Designing a nanobody against a PqqD family protein

The starting design is a 123-residue nanobody (VHH), and its target is a PqqD family protein from Rhodobacterales, possibly a single domain of it.

Target: MNYRPFSNCVACDYADGIAVLNLQTNIYYSLDPVGATVWAALVPGADIATIVAAVTEEFDVTAEVCKPDIESLLSDMATQNLVETFP

Starting nanobody: QVQLQESGGGLVQAGDSLRLSCAASGRIDSKGPMGWFRQAPGKEREFVAASGRLILITDSVKGRFTISRNNAKNTVYLQMNSLKPEDTAVYYCVAASGPLSGGPITDDEFDYWGQGTQVTVSS

In silico complex, binder last:
Amino acid sequence: MNYRPFSNCVACDYADGIAVLNLQTNIYYSLDPVGATVWAALVPGADIATIVAAVTEEFDVTAEVCKPDIESLLSDMATQNLVETFP
Amino acid sequence: QVQLQESGGGLVQAGDSLRLSCAASGRIDSKGPMGWFRQAPGKEREFVAASGRLILITDSVKGRFTISRNNAKNTVYLQMNSLKPEDTAVYYCVAASGPLSGGPITDDEFDYWGQGTQVTVSS
């Protein structure tokens, strides 16, 4: 299963981080540094393994520790129409 | 049974700041979102912000309003900076027992509502 940005979302920089705007709802979603790394990894399309690898490369955390949190974050993003899944 | 109590509203001038607080009594799932709606005179209620796993903010207040939450106190805060006359409204604290839908954020997604606190911004 792969993830990519939903077509009606745009990311923007502002003072301390990254926000994603859902253009359909005009709701901004604030991403922490881990969330920003997840977003950057999925922009060209990525599976969970690729996204987890990007996080473990940038942060001092093991895949076993971060994978459940990343899966929960991706699920929340999909529910809020920020990302979509594809084969 | 959950009850929500807002505080911090009042009358201010354009450009001023206010901080709203909302304390919950009873058990709220710490993962369920808490947040704020507002209703200006003669208008529909509109979503302002919510704090759950993600922080959600409506476009019209982005960069001026900040939401935060203290789960130990079951309290959510709305810091409102650079207030404008169009921010004048009754602000309602809200809480949901489950995750929000992916569509427009509507009042029927929130199970618990406070009585509201008036914020009035004069020019």
């Amino acid at each position: 299963m792969n993830y990519r940005p939903f077509s009606n979302c745009v990311a923007c920089d502002y003072a301390d981080g990254i926000a994603v705007l859902n253009l359909q709802t005009n709701i901004y979603y604030s991403l922490d540094p881990v969330g920003a790394t997840v977003w950057a990894a999925l922009v060209p399309g990525a599976d969970i393994a690729t996204i987890v690898a990007a996080v473990t490369e940038e942060f001092d955390v093991t895949a076993e520790v971060c994978k459940p949190d990343i899966e929960s974050l991706l699920s929340d993003m999909a529910t809020q129409n920020l990302v979509e899944t594809f084969p | 049974q959950v009850q929500l109590q807002e505080s911090g509203g009042g009358l201010v001038q354009a450009g001023d700041s206010l901080r709203l607080s909302c304390a919950a009594s009873g058990r709220i799932d710490s993962k369920g979102p808490m947040g704020w709606f507002r209703q200006a005179p003669g208008k529909e209620r509109e979503f302002v912000a919510a704090s759950g796993r993600l922080i959600l903010i409506t476009d019209s207040v982005k960069g001026r309003f900040t939401i935060s939450r203290n789960n130990a106190k079951n309290t959510v805060y709305l810091q409102m900076n650079s207030l404008k006359p169009e921010d004048t409204a009754v602000y309602y604290c809200v809480a949901a027992s489950g995750p929000l839908s992916g569509g427009p954020i509507t009042d029927d997604e929130f199970d618990y509502w406070g009585q509201g606190t008036q914020v009035t911004v004069s020019s």

Numbering runs sequentially along each chain, without an antibody scheme. All structures and binding outcomes here come from computation, not experiment.

The nanobody's CDR2 lies along a target strand, with Ile55, Ile57 and Asp59 forming backbone hydrogen bonds to the target's Ser30, Tyr28 and Asn26, respectively. Binder Leu54 and Leu56 rest against target Tyr29, and binder Arg53 makes a salt bridge to Asp76 on a target helix. Framework Phe47 meets target Ile27, while framework Lys62 meets target Tyr14 and Tyr28. The CDR3 backbone hydrogen-bonds to the target's Thr79, Gln80 and Asn81.

Every mutation is in the nanobody. Each candidate is built on and compared with the working design, the best one so far.

What happens with R53Y and I55Y? The predicted effect is negative, and no reliable pose emerges. Binder Arg53 pairs with target Asp76, and Ile55 lies against target Ser30. Tyrosine cannot supply the charge for a salt bridge and is bulkier than isoleucine, so either mutation could be responsible.

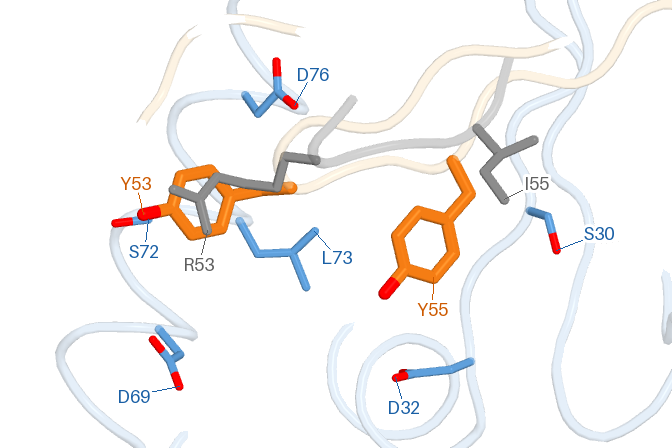
R53Y and I55Y near target Ser30, Ser72, Leu73 and Asp76, with old side chains gray, new ones orange and target residues blue. Each close-up shows one of several predicted models, with close polar atoms joined by dashes; a bond that most other predictions lack is treated as absent in the text.

How do L56V and L100Y fare? The modelled interaction gets weaker, and the candidate cannot be placed with confidence. Binder Leu56 touches target Ile27 and Tyr29, which the shorter valine may struggle to reach. Leu100 bonds to target Gln80 through its backbone, leaving the part played by tyrosine unclear.

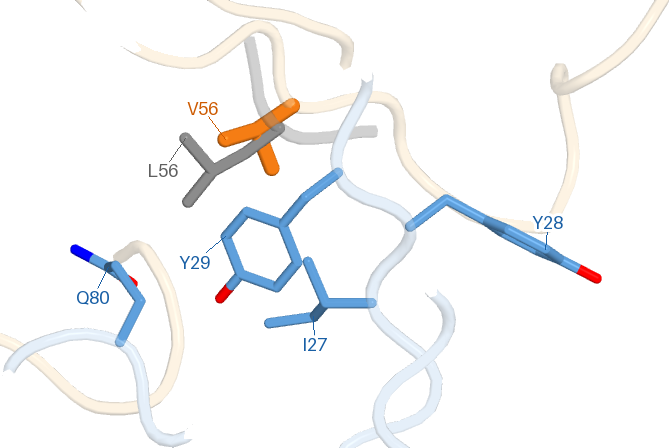
L56V beside target Ile27, Tyr28, Tyr29 and Gln80.

What about I57R with G102P? The modelled interface deteriorates, leaving no trustworthy pose. Both original residues use their backbones, Ile57 bonding to target Tyr28 and Gly102 to target Thr79 and Asn81. Proline lacks an amide hydrogen and restricts the chain, which might upset the loop, though the arginine could also contribute.

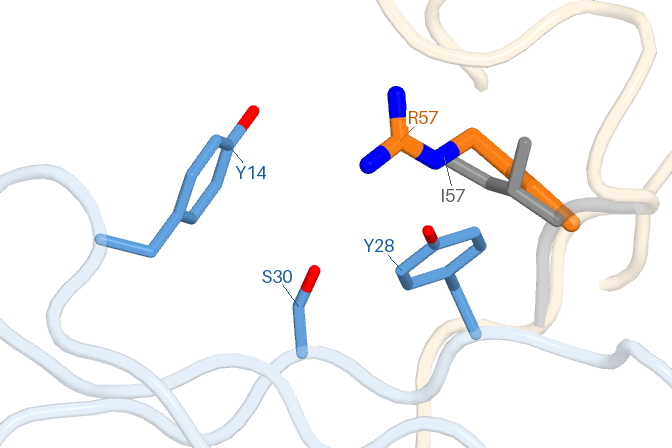
I57R with target Tyr14, Tyr28 and Ser30.

Suppose the mutations are L54R and I57M? The predicted effect is negative, with the placement uncertain. Binder Leu54 sits against target Tyr29 and Asp76, where a long, charged arginine may fit poorly. Methionine could in principle keep the backbone bond to target Tyr28, but its separate effect is unknown.

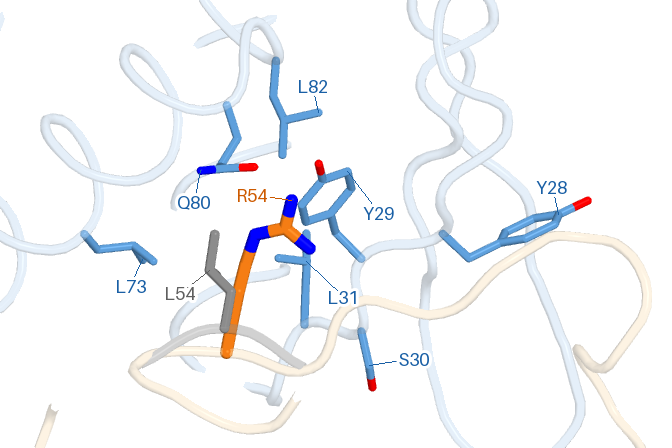
L54R, laid onto the earlier design's pose, among target Tyr29, Leu31, Leu73 and Gln80.

What do R53N and L54V do? They weaken the modelled interaction, and no dependable pose is found. The original pair both contact target Asp76. Asparagine gives up the positive charge and valine shortens the side chain facing target Tyr29, so both plausibly cost something.

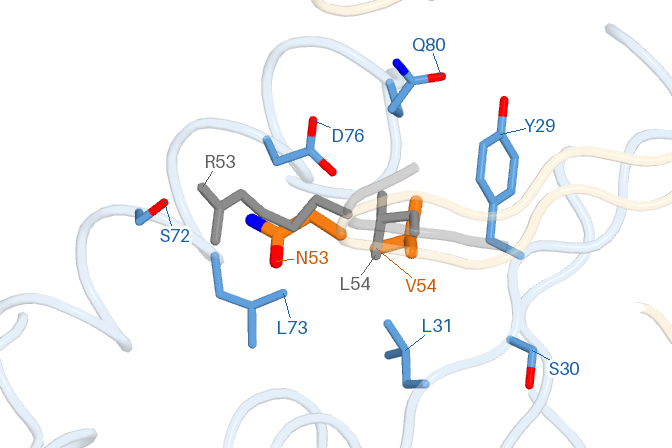
R53N and L54V near target Tyr29, Ser72, Leu73 and Asp76.

How does the design respond to I55V and D59N? Its modelled interface deteriorates and its pose becomes uncertain. Binder Ile55 and Asp59 bond to the target backbone at Ser30 and Asn26. Both substitutions are conservative, and those contacts offer no clear explanation.

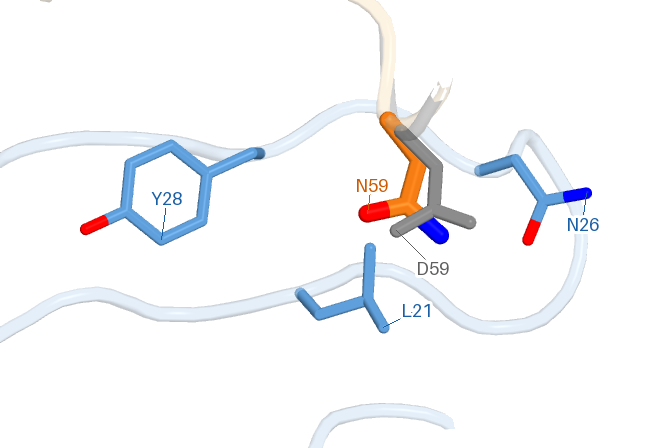
D59N beside target Leu21, Asn26 and Tyr28.

What follows from L56M and L100F? The predicted effect is roughly neutral, so the working design stands. Met56 covers target Ile27 and Tyr29 as leucine does, suggesting that a flexible nonpolar chain suits this spot. Phe100 only grazes target Thr79 and Gln80, and binder residues 100 and 101 lose their backbone bonds to Gln80.

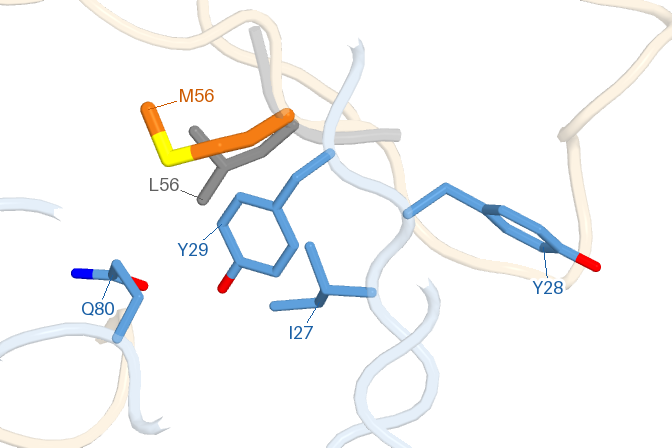
L56M with target Ile27, Tyr28, Tyr29 and Gln80.

And if L56M is paired with T58A? The modelled interaction gets stronger, and both mutations enter the working design. Met56 again rests on target Ile27 and Tyr29, while Ala58, like the threonine, hardly meets target Asn26 and Ile27. Binder Leu54 now reaches target Gln80, but Asp59 stops packing against target Asn26, and CDR3 gives up bonds from Ser101 to target Gln80 and Gly102 to target Thr79. This exchange does not readily explain the gain.

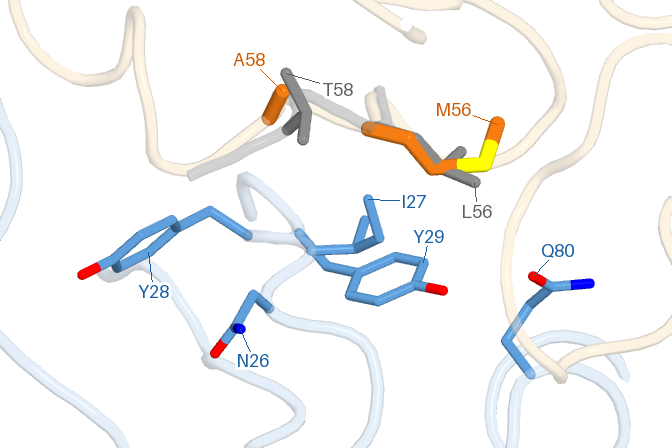
L56M and T58A near target Asn26, Ile27, Tyr28 and Tyr29.

What is the effect of L54P with L100I? The modelled interface deteriorates sharply, with no credible pose. Binder Leu54 contacts target Tyr29, Asp76 and Gln80, and Leu100 bonds to that same glutamine. Proline probably sacrifices packing and may distort the neighboring strand pairing, although isoleucine's share cannot be separated.

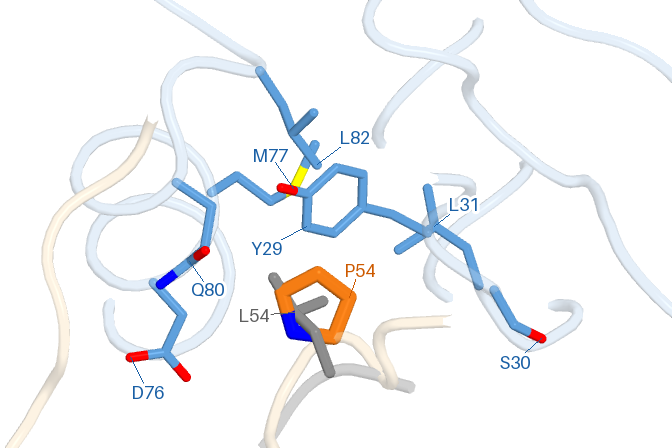
L54P among target Tyr29, Leu31, Asp76, Met77 and Gln80.

How do R53H and I55S turn out? The predicted effect is negative, and the binder's position is unresolved. Histidine is shorter than arginine and mostly uncharged at neutral pH, making it a doubtful partner for target Asp76. Serine also removes most of the side chain that lies against target Ser30.

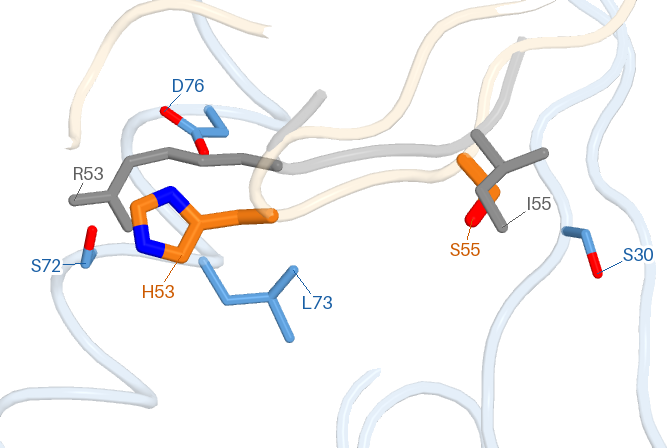
R53H and I55S beside target Ser30, Ser72, Leu73 and Asp76.

What comes of S97A and G103P? The modelled interface improves, and both are carried forward. Binder position 97 has no stable target contact either way. Where Gly103 only brushes target Thr25, Pro103 nestles against Thr25, Gln80 and Asn81, and binder Asp59 regains its packing on target Asn26. Proline's added surface and rigidity may outweigh the losses, which are Leu54's contact with target Gln80 and the backbone bonds of Leu100 and Gly102 to target Gln80 and Asn81.

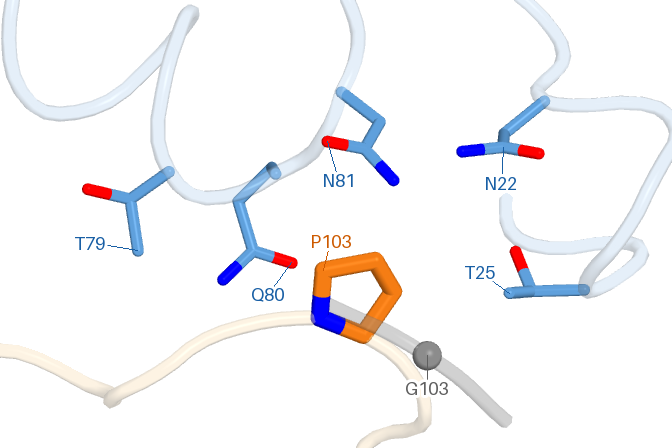
G103P near target Thr25, Thr79, Gln80 and Asn81.

What about K31T and G32Y in CDR1? The predicted effect is positive, and the working design takes on both. Neither position contacts the target consistently, before or after. An indirect influence on loop shape is possible, but the contacts do not account for the result.

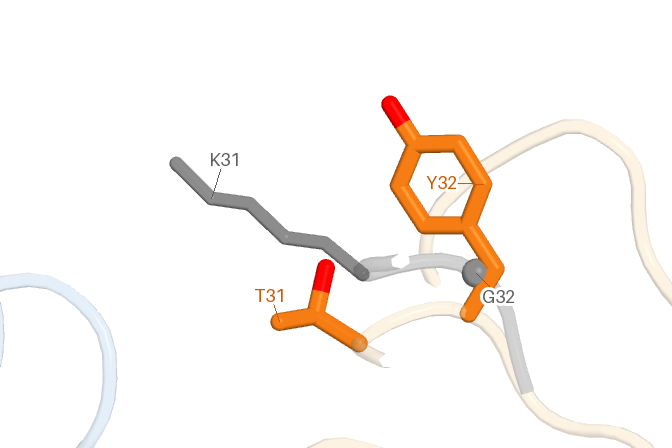
K31T and G32Y, with no target residue close enough to be drawn.

How does the combination of R53F and P103R behave? The modelled interaction gets much weaker, and no convincing pose remains. Phenylalanine cannot reproduce Arg53's salt bridge to target Asp76, and a flexible arginine replaces the proline seated against target Gln80 and Asn81. Disturbing both patches at once may explain the size of the drop.

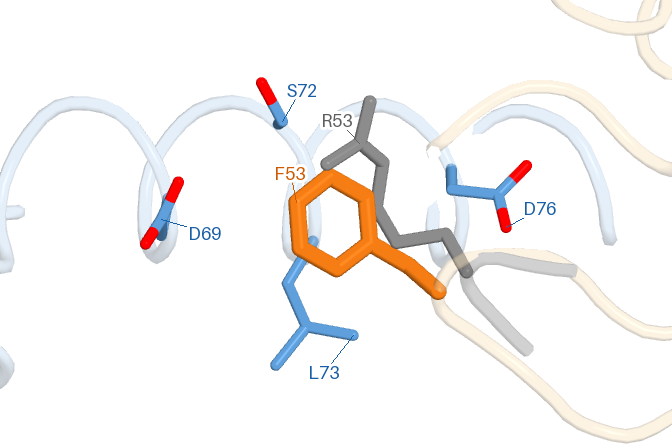
R53F with target Asp69, Ser72, Leu73 and Asp76.

What happens when L100F accompanies D107E? The modelled interface deteriorates, and the candidate is dropped. Leucine and phenylalanine at binder position 100 both merely skim target Thr79 and Gln80, and position 107 has no lasting contact with either acid. Nothing in these contacts explains the decline.

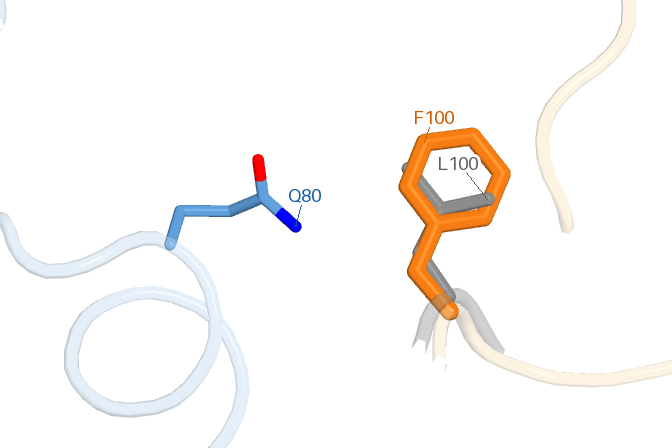
L100F beside target Gln80.

Where do I55L and P103S leave the design? The modelled interaction is essentially unchanged, and neither is adopted. Leu55 preserves both the backbone bond and the packing at target Ser30. Ser103 still touches target Gln80 and replaces packing against Asn81 with a hydrogen bond, suggesting that a small polar side chain can also serve here.

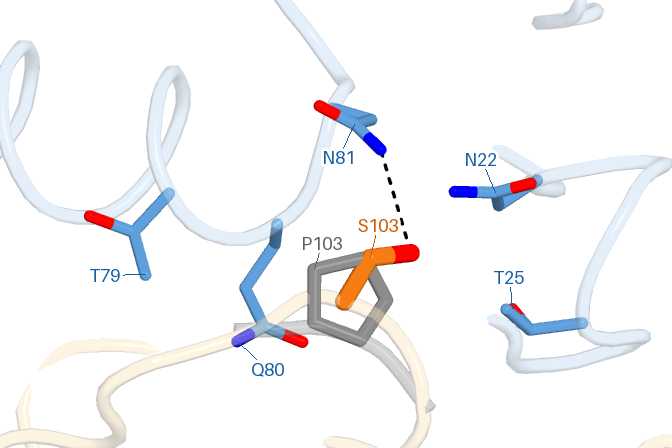
P103S near target Thr25, Thr79, Gln80 and Asn81.

What if A58T and P103G restore two starting residues? The predicted effect is strongly negative. Binder position 58 stays at the fringe of target Asn26 and Ile27, while Gly103 loses proline's fit against target Gln80 and Asn81 and only glances off Thr79 and Asn81. This points toward needing a side chain at 103, though the threonine may matter too.

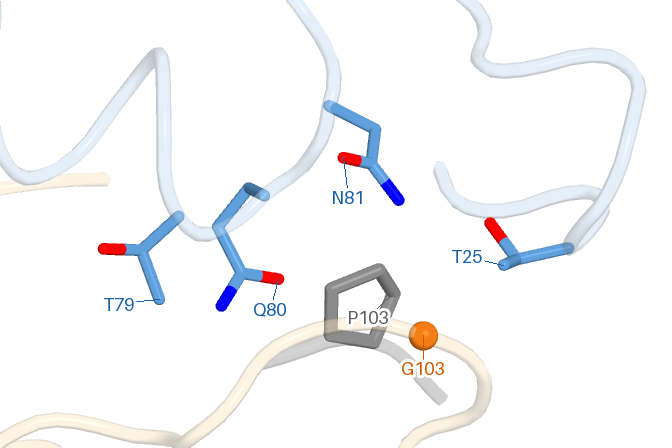
P103G with target Thr25, Thr79, Gln80 and Asn81.

How do L54T and P99R perform? The modelled interface deteriorates markedly. Arg99 forms a salt bridge to target Asp76, which Pro99 scarcely reaches. However, Thr54 touches target Leu31 in place of Tyr29 and Asp76, and binder Met56 slips off target Ile27. The new charge pair apparently cannot make up for the disrupted packing.

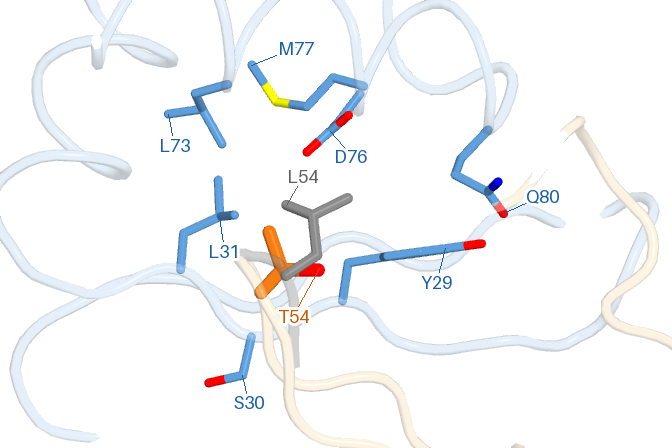
L54T among target Tyr29, Leu31, Leu73 and Asp76.

What results from A96S with I105G? The modelled interaction gets stronger, and both are kept. Binder position 96 makes no regular target contact. Gly105 largely gives up isoleucine's hold on target Ile27, and Met56 loses it too, but binder Pro104 takes up that contact. Pro103 trades target Gln80 and Asn81 for Thr25, and Leu54 gains target Leu73. Removing bulk may let CDR3 settle differently, though neither mutation is tested alone.

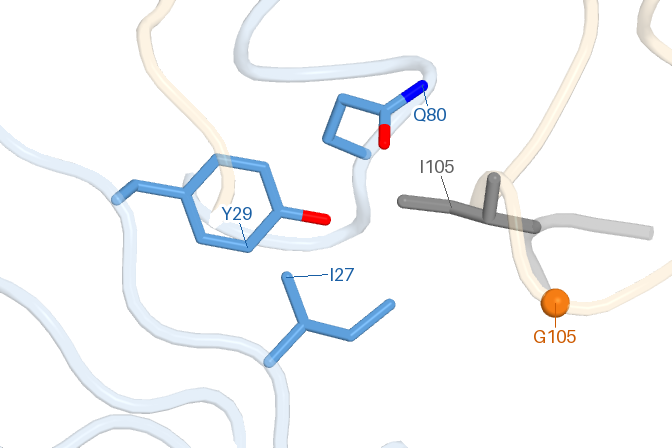
I105G near target Ile27, Tyr29 and Gln80.

What do D59A and G102H bring? The predicted effect is positive, and both join the working design. Ala59 retains the backbone bond to target Asn26 and the packing against Asn26 and Tyr28, so the acid appears dispensable. His102 keeps the backbone bond that Gly102 by now makes to target Gln80. Binder Met56 returns to target Ile27, Pro103 returns to target Gln80, and Leu100 gains a backbone bond to target Thr79, which together may explain the improvement.

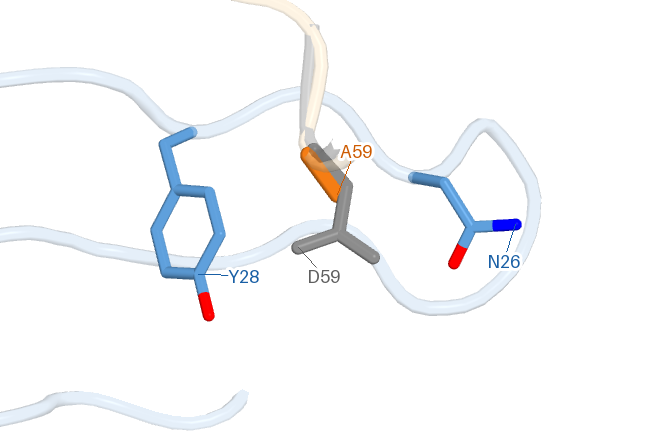
D59A beside target Asn26 and Tyr28.

This candidate is the best overall, with a confidently modelled interface and a far stronger predicted interaction than the starting design. It carries K31T, G32Y, L56M, T58A, D59A, A96S, S97A, G102H, G103P and I105G.

Final nanobody: QVQLQESGGGLVQAGDSLRLSCAASGRIDSTYPMGWFRQAPGKEREFVAASGRLIMIAASVKGRFTISRNNAKNTVYLQMNSLKPEDTAVYYCVASAGPLSHPPGTDDEFDYWGQGTQVTVSS

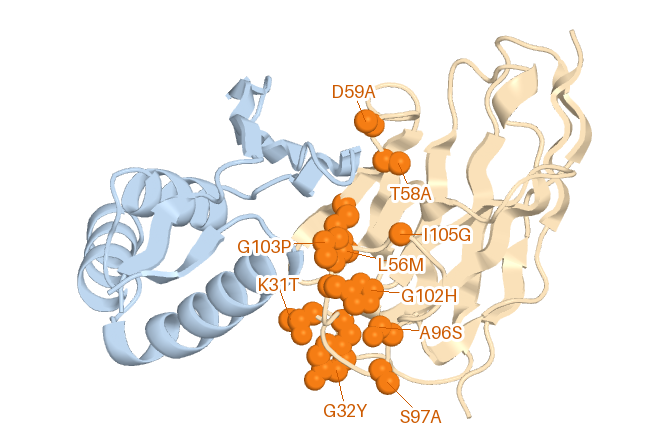
The whole final complex, with the target pale blue, the binder pale orange and side chains that differ from the start shown as orange spheres.

Because mutations come in pairs, preferences at single positions are inferences. The predictions favor a CDR2 whose positions 55, 57 and 59 pair with the target backbone at Ser30, Tyr28 and Asn26. Isoleucine or leucine suits 55, isoleucine suits 57, and alanine suffices at 59. They favor Arg53 opposite target Asp76, Leu54 between target Tyr29 and the helix, and methionine or leucine at 56 over target Ile27 and Tyr29. Framework Phe47 and Lys62 flank this patch but are never varied.

In CDR3, the predictions favor backbone bonds to target Thr79 and Gln80, proline or perhaps serine at 103 against target Gln80 and Asn81, and Pro104 on target Ile27, with glycine next to it at 105. They argue against replacing Arg53 or Leu54, shortening 55 or 56, placing tyrosine at 55 or proline at 102, and using glycine or arginine at 103.